# Substitutions in a minibinder against a peroxiredoxin

The target is the thioredoxin-dependent peroxiredoxin of *Syntrophus gentianae*.

Target sequence: MNKLKTGDQAPGFALADPFGKTITLDEFKGRKLLLYFYPKAGTSGCTRQTEAVRDAMIKLQENGVDAVGISPDSPAAQKKFSDKLQLTFPLLSDADHTVADAYGVWGEKALYGKKYFGIVRSAFLIGEDGRILAAWYKVSPGDTVPKALGILGIA

Starting binder sequence: SIREEIRRDGERLLEEVFRERGVSREEREKYIRVFVRVALRAERTYGNYPEAARRFAKLMVADIRRR

Co-folded model of the target and the binder:
Amino acid sequence: MNKLKTGDQAPGFALADPFGKTITLDEFKGRKLLLYFYPKAGTSGCTRQTEAVRDAMIKLQENGVDAVGISPDSPAAQKKFSDKLQLTFPLLSDADHTVADAYGVWGEKALYGKKYFGIVRSAFLIGEDGRILAAWYKVSPGDTVPKALGILGIA
Amino acid sequence: SIREEIRRDGERLLEEVFRERGVSREEREKYIRVFVRVALRAERTYGNYPEAARRFAKLMVADIRRR
Repeated sequence: MNKLKTGDQAPGFALADPFGKTITLDEFKGRKLLLYFYPKAGTSGCTRQTEAVRDAMIKLQENGVDAVGISPDSPAAQKKFSDKLQLTFPLLSDADHTVADAYGVWGEKALYGKKYFGIVRSAFLIGEDGRILAAWYKVSPGDTVPKALGILGIA
Repeated sequence: SIREEIRRDGERLLEEVFRERGVSREEREKYIRVFVRVALRAERTYGNYPEAARRFAKLMVADIRRR
């Protein structure tokens, strides 16, 4: 499983949003997309990352950038998370980690010396034509938005 | 139309902060265009633009007050 790089075609997806509606990558065609993956809704790191994206939404939208978050959480868990943070962008459910695999963000992790597989927190900026403009594997919650804005040349 | 309704809602929701901060007509139009885009996406995706519009208006009010 290979990491994506600038110029690659972003892997497609067709995932349920918090209301059960299917959202596809193609729906964002014509605009840039900040796509981020987080391990588990409601945890502190995932909350900080998502709040940062939420708080940047005006700046992102002014610059033609949509936002989407993806995790293995169920639509119900994503809805609870979205309602709690009052989000204005979709959180999508990748319960079988198929999309995570395609983006190269499903990987080996360790907790207290025990190994398991899960989401490696990552972010991607996808161009208007569906190609990767930048990919950040193992990104911190605080770096997600600044890295995207940096590529766009936005202070 | 739904777009026109959303636009009127955005103008109403942001009127106070626009006046409070002396936001120019040109800048008001920029904010309103963004508001309409987000609310239309919410309507097409969720069929519930009033809630999404309220959430986004709160973010915009905070943003305008920080500037």

All structures and binding outcomes below are computed predictions, not measurements.

## The flanks of the interface

The R55→Y/R67→Y mutant looks like a step backward in predicted binding. In the starting binder, R55 on helix 3 forms a salt bridge with target D83, lies against Q86 and hydrogen-bonds to the L87 backbone, while R67 at the chain's end pairs with target E62. Tyrosine can replace neither charge, a plausible cause, but the mutant cannot be placed reliably on the target. The starting design stays.

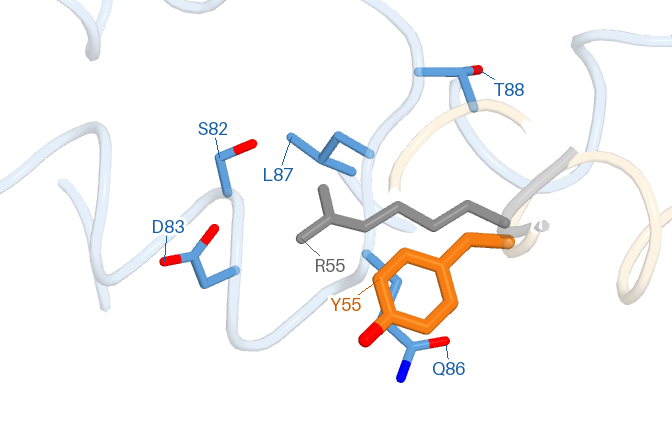
R55→Y near target S82, D83, Q86, L87 and T88, with the old side chain gray, the new one orange and target residues blue. In every panel, a dashed line is a polar contact in that particular model; a bond that most other predictions lack is treated as absent in the text.

If V34→K/L59→W is introduced, predicted binding weakens greatly. V34 on helix 2 rests against target Q61 and E62, and L59 on helix 3 against target R54. Longer or bulkier side chains may crowd these sites, although no dependable pose emerges to show it. Neither is kept.

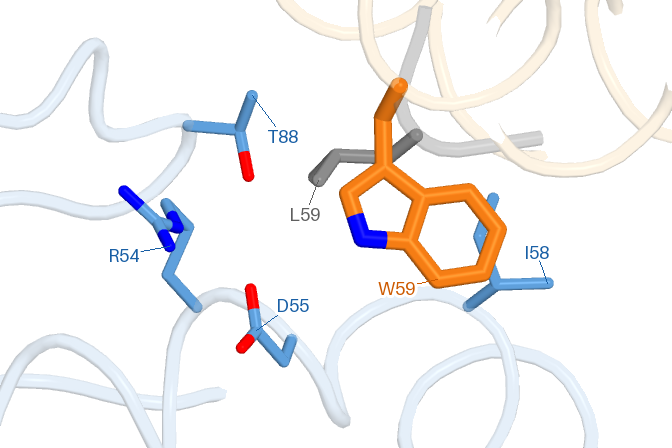
L59→W near target R54, D55, I58 and T88.

The K30→R/R37→H mutant is classed as enhancing predicted affinity, and becomes the best design so far. Binder position 30 has no lasting contact before or after. R37 sits close to the like-charged target R31, whereas H37 hydrogen-bonds to R31 and D66. Relief of repulsion is conceivable, but this pair cannot show which substitution matters.

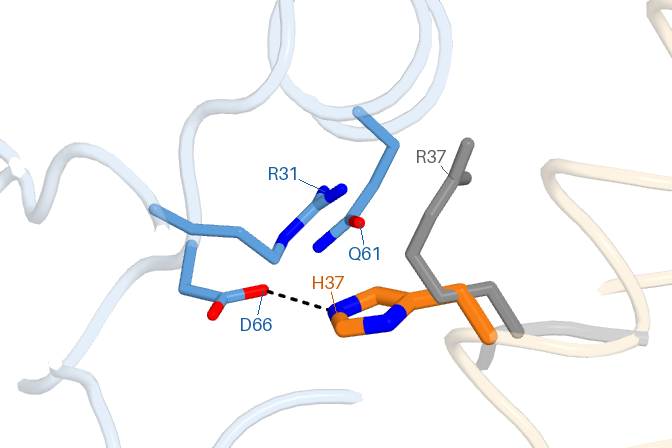
R37→H near target R31, Q61 and D66.

## Helix 2 and the start of helix 3

Swapping in R41→V/E51→Q leaves a weaker predicted binder, and both are dropped. Binder R41 reaches the target's E27 backbone, lies against F28 and forms a salt bridge with D66. Short, uncharged valine keeps none of this, and Q51 gives up a faint contact with target Q86. A new hydrogen bond from binder H37 to target Q61 apparently fails to compensate.

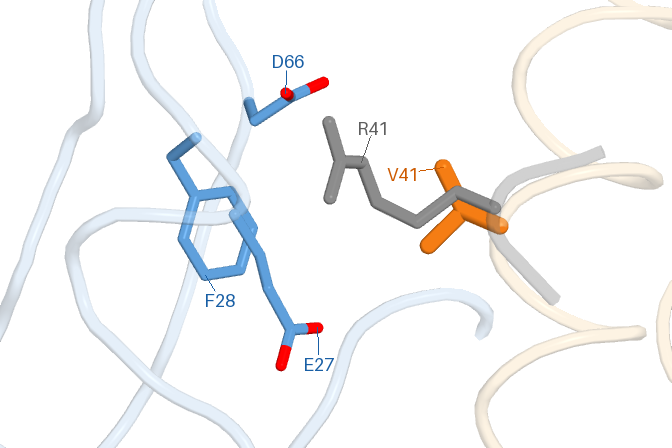
R41→V near target E27, F28 and D66.

The predicted affinity of V38→L/Y46→N comes out about even with the best design so far, which stands. Leucine meets target Q61 as valine does, but asparagine loses Y46's contacts with target F19, P90 and the F89 backbone. Binder F56 also leaves target M57 and I58, while binder Y31 reaches I58. The contacts do not explain why these losses cost so little.

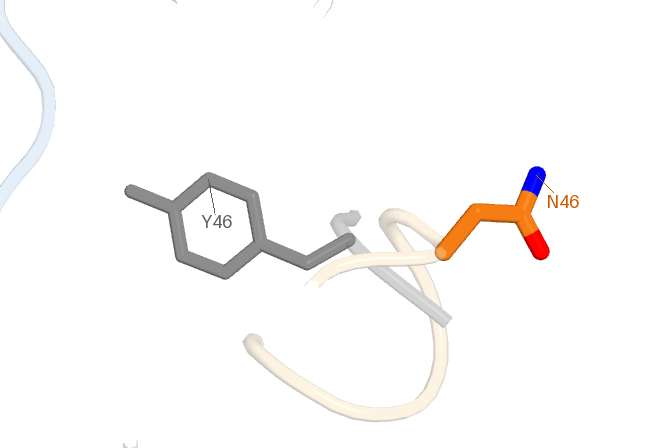
Y46→N, with the old binder superimposed on the new pose.

The T45→K mutant looks like a wash in the prediction and is not adopted. Threonine touches target I23; lysine keeps that contact and adds K21, a hydrogen bond to the T22 backbone and a salt bridge with E27. Binder Y46 also gains target D17, and binder Y31 gains I58. Exposed polar pairs may barely repay the cost of shedding water and immobilizing a long side chain.

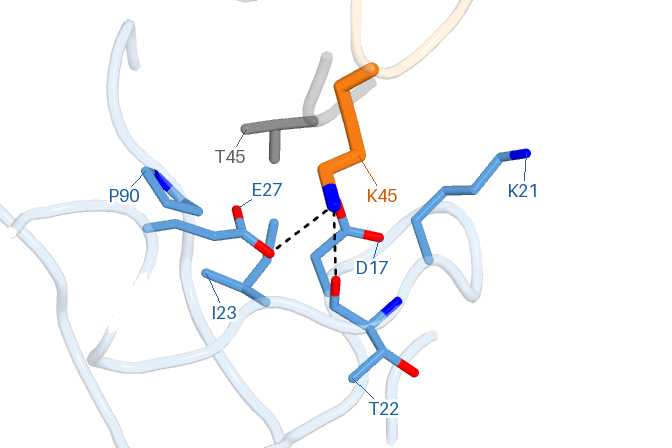
T45→K near target D17, K21, T22, I23, E27 and P90.

With P50→A, predicted binding improves greatly, giving a new best design so far. Neither residue makes steady contact with the target. Proline lacks a backbone amide hydrogen and restricts local geometry, so alanine may let helix 3 settle more favorably. Elsewhere, binder T45 moves from target I23 to K21, forming a backbone hydrogen bond, binder Y31 reaches target I58, and binder R67 loses its salt bridge with target E62.

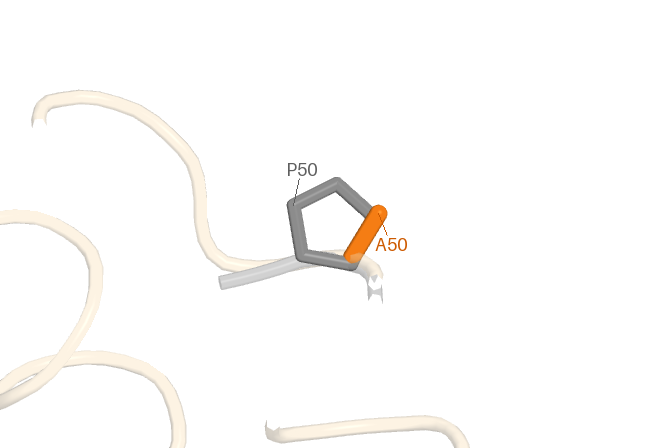
P50→A, with no target residue near enough to draw.

The reversion H37→R ranks as affinity-enhancing in the model and is carried forward. Histidine's hydrogen bonds to target R31 and Q61 disappear, and arginine again lies against the like-charged R31, so the contacts do not account for the gain. The result suggests that R30 drove the earlier paired improvement, although the intervening A50 may have changed what position 37 prefers.

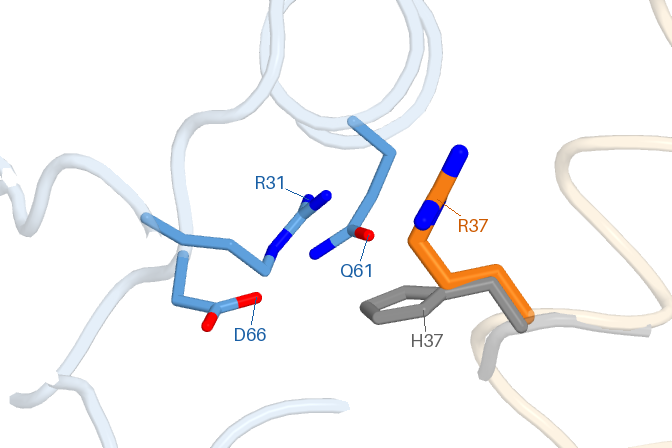
H37→R near target R31, Q61 and D66.

## Helix 3 and the target surface around T88

Swapping in R30→H/R55→H gives a far weaker predicted binder, and is rejected. Binder R30 by now forms a salt bridge with target E62, which histidine merely touches. H55 retains target Q86 but loses the D83 salt bridge and the hydrogen bonds to S82 and the L87 backbone. Histidine is shorter and mostly neutral, so either site could suffer. Binder T45 and Y46 also lose target K21 and D17, respectively.

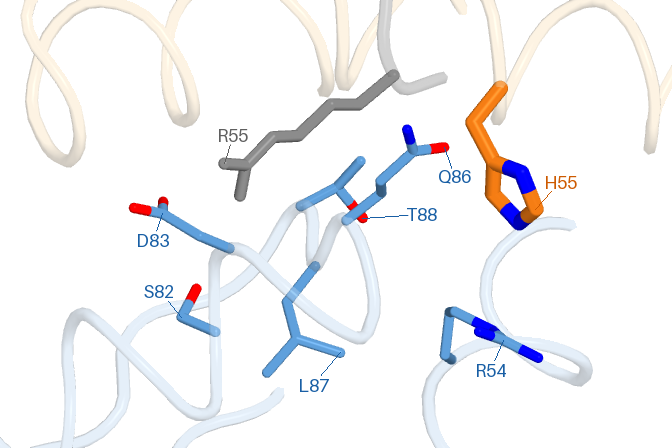
R55→H near target R54, S82, D83, Q86, L87 and T88.

In predicted affinity, A52→M/M60→L comes out ahead and becomes the best design so far. Binder A52 makes no steady contact, whereas methionine reaches target F19 and T88. L60 preserves the contact with target I58; binder V38 gains target T88, and binder L59 leaves target R54. Added nonpolar burial at position 52 is a likely contributor, though the substitutions are not tested separately.

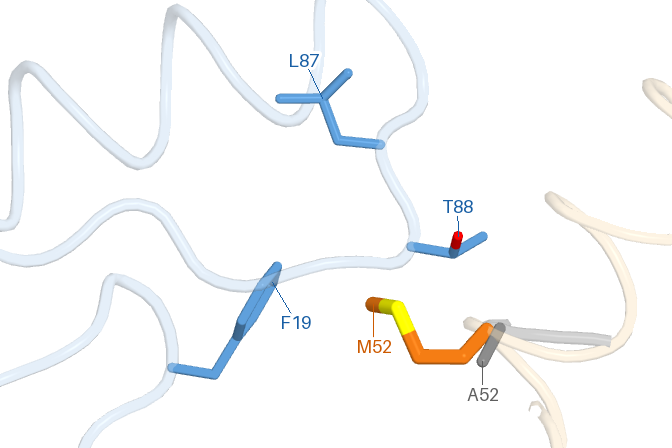
A52→M near target F19, L87 and T88.

The R55→K mutant looks like a large step backward in predicted binding and is discarded. Lysine keeps the salt bridge with target D83 and the contact with Q86, but loses the hydrogen bonds to the S82 side chain and the S82 and L87 backbones. Binder V38 and M52 also lose target T88 and F19, respectively. Charge alone appears insufficient: arginine's broad guanidinium group can engage several acceptors at once.

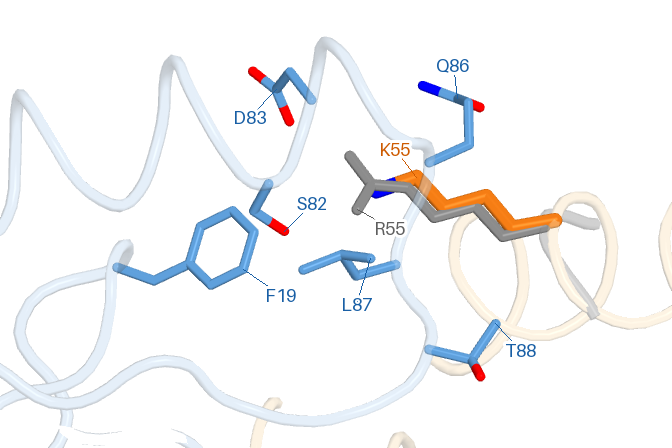
R55→K near target F19, S82, D83, Q86, L87 and T88.

If M52→F is introduced, binding is expected to weaken, so methionine stays. Both side chains touch target F19 and T88, leaving the difference unexplained by contacts alone. A flexible chain may fit this surface better than a rigid ring.

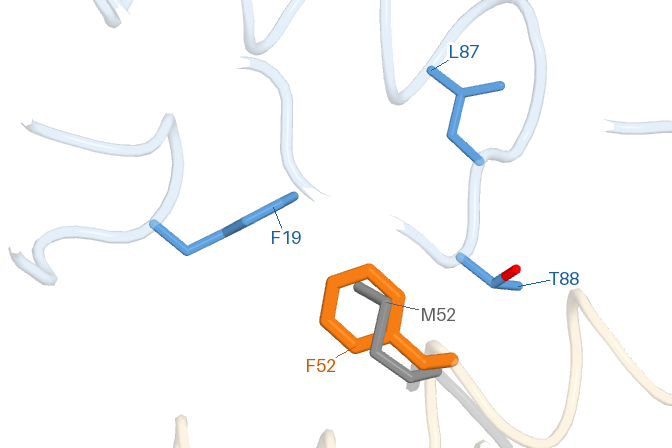
M52→F near target F19, L87 and T88.

## The polar margins and the target helix bearing I58

The R41→E/Y46→E mutant is classed as sharply reducing predicted affinity and is set aside. Binder R41 now only grazes target F28 and D66, while Y46 hydrogen-bonds to target D17 and lies against D17, F19 and K21. No reliable pose is obtained for the mutant. Since asparagine at 46 is tolerated in an earlier pair, repulsion from target D17, E27 or D66 may matter more than loss of the ring.

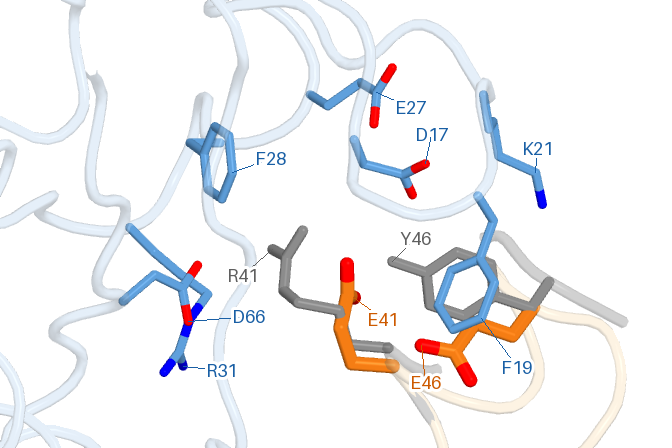
R41→E/Y46→E near target D17, F19, K21, E27, F28, R31 and D66.

Swapping in R41→K leaves an about equally good predicted binder, and arginine is retained. Lysine brushes target E27 and F28 instead of F28 and D66, and binder V38 loses target T88. Either positive side chain seems adequate beside these acidic residues.

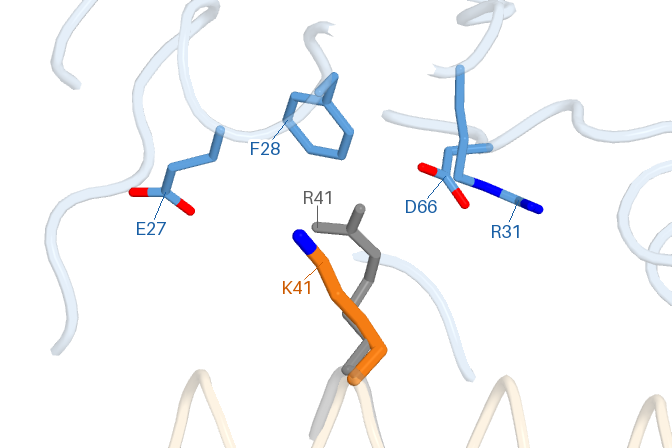
R41→K near target E27, F28, R31 and D66.

The predicted affinity of R55→F/D63→E falls far behind the best design so far, which is unchanged. E63 touches target I58 just as aspartate does, but F55 keeps only target Q86. Binder M52 and L59 also lose target F19 and I58, respectively. Given the lysine result, the missing polar network at position 55 is the likelier cause.

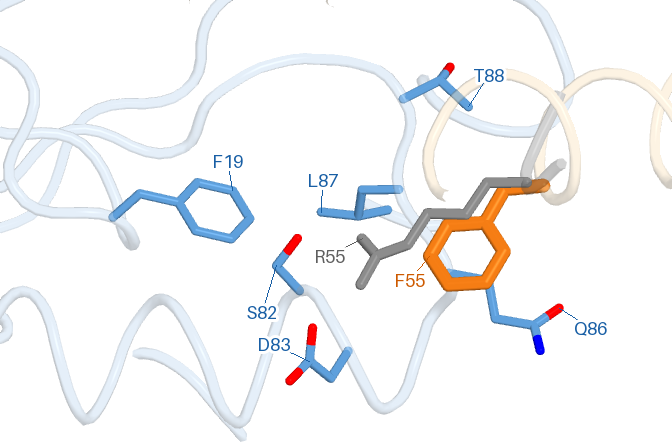
R55→F near target F19, S82, D83, Q86, L87 and T88.

The R41→Y mutant looks like a step backward in the prediction and is not kept. Tyrosine trades faint contacts with target F28 and D66 for faint ones with I23 and P90. Binder V38 loses target T88, but this also happens with the tolerated lysine. Loss of positive charge better fits all the variants at position 41.

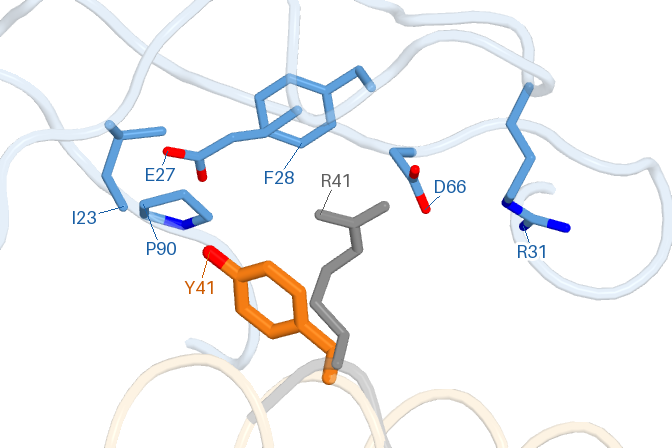
R41→Y near target I23, E27, F28, R31, D66 and P90.

With V34→T/E43→Y, predicted binding stays about the same, and neither is adopted. Threonine resembles valine in shape and preserves the contacts with target Q61 and E62. Binder position 43 remains without a steady partner.

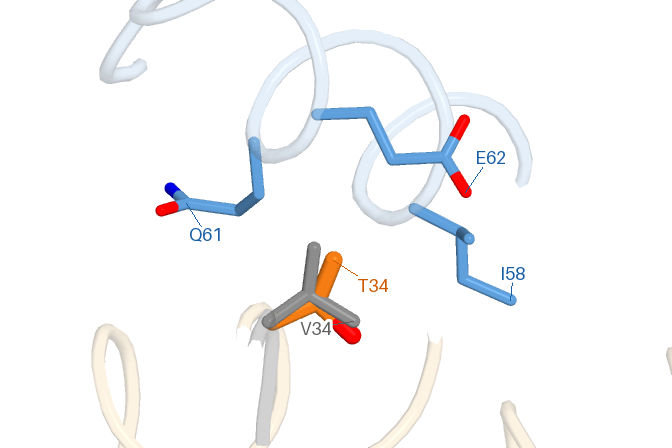
V34→T near target I58, Q61 and E62.

## What the target asks of a binder

The best design overall carries K30→R/P50→A/A52→M/M60→L. Its predicted binding is far better than that of the starting design, and its interface is modelled with confidence.

Final binder sequence: SIREEIRRDGERLLEEVFRERGVSREERERYIRVFVRVALRAERTYGNYAEMARRFAKLLVADIRRR

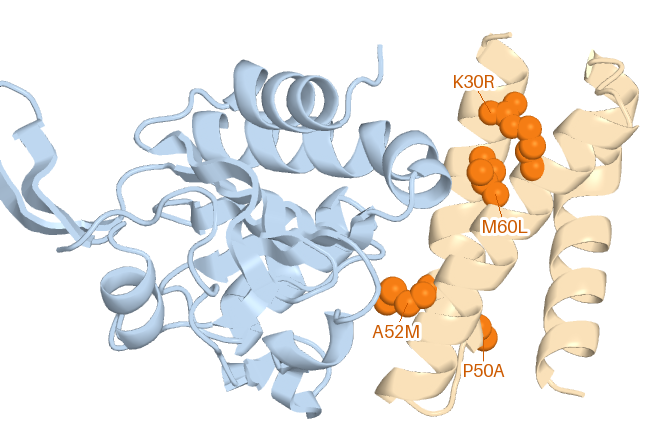
The final complex, with the target pale blue, the binder pale orange and side chains that differ from the start as orange spheres.

The predictions most clearly favor arginine at binder position 55, bridging target D83 and hydrogen-bonding to S82 and the L87 backbone. Beside it, they favor a nonpolar surface: flexible M52 against target F19 and T88, F56 against M57, I58 and T88, and L59 and L60 against I58. Alanine is preferred to proline at binder position 50.

On helix 2, the favored arrangement has R30 paired with target E62, a compact valine or threonine at 34, arginine rather than histidine at 37, and a positive side chain at 41. Binder V38 meets target Q61 and T88, and Y46 covers target D17, F19 and K21, though both can be replaced together with little predicted change.

The predictions argue against replacing binder R55, even with lysine, against phenylalanine at 52 and against removing the positive charge at 41. They also disfavor glutamates at 41 and 46 together, and lysine at 34 combined with tryptophan at 59.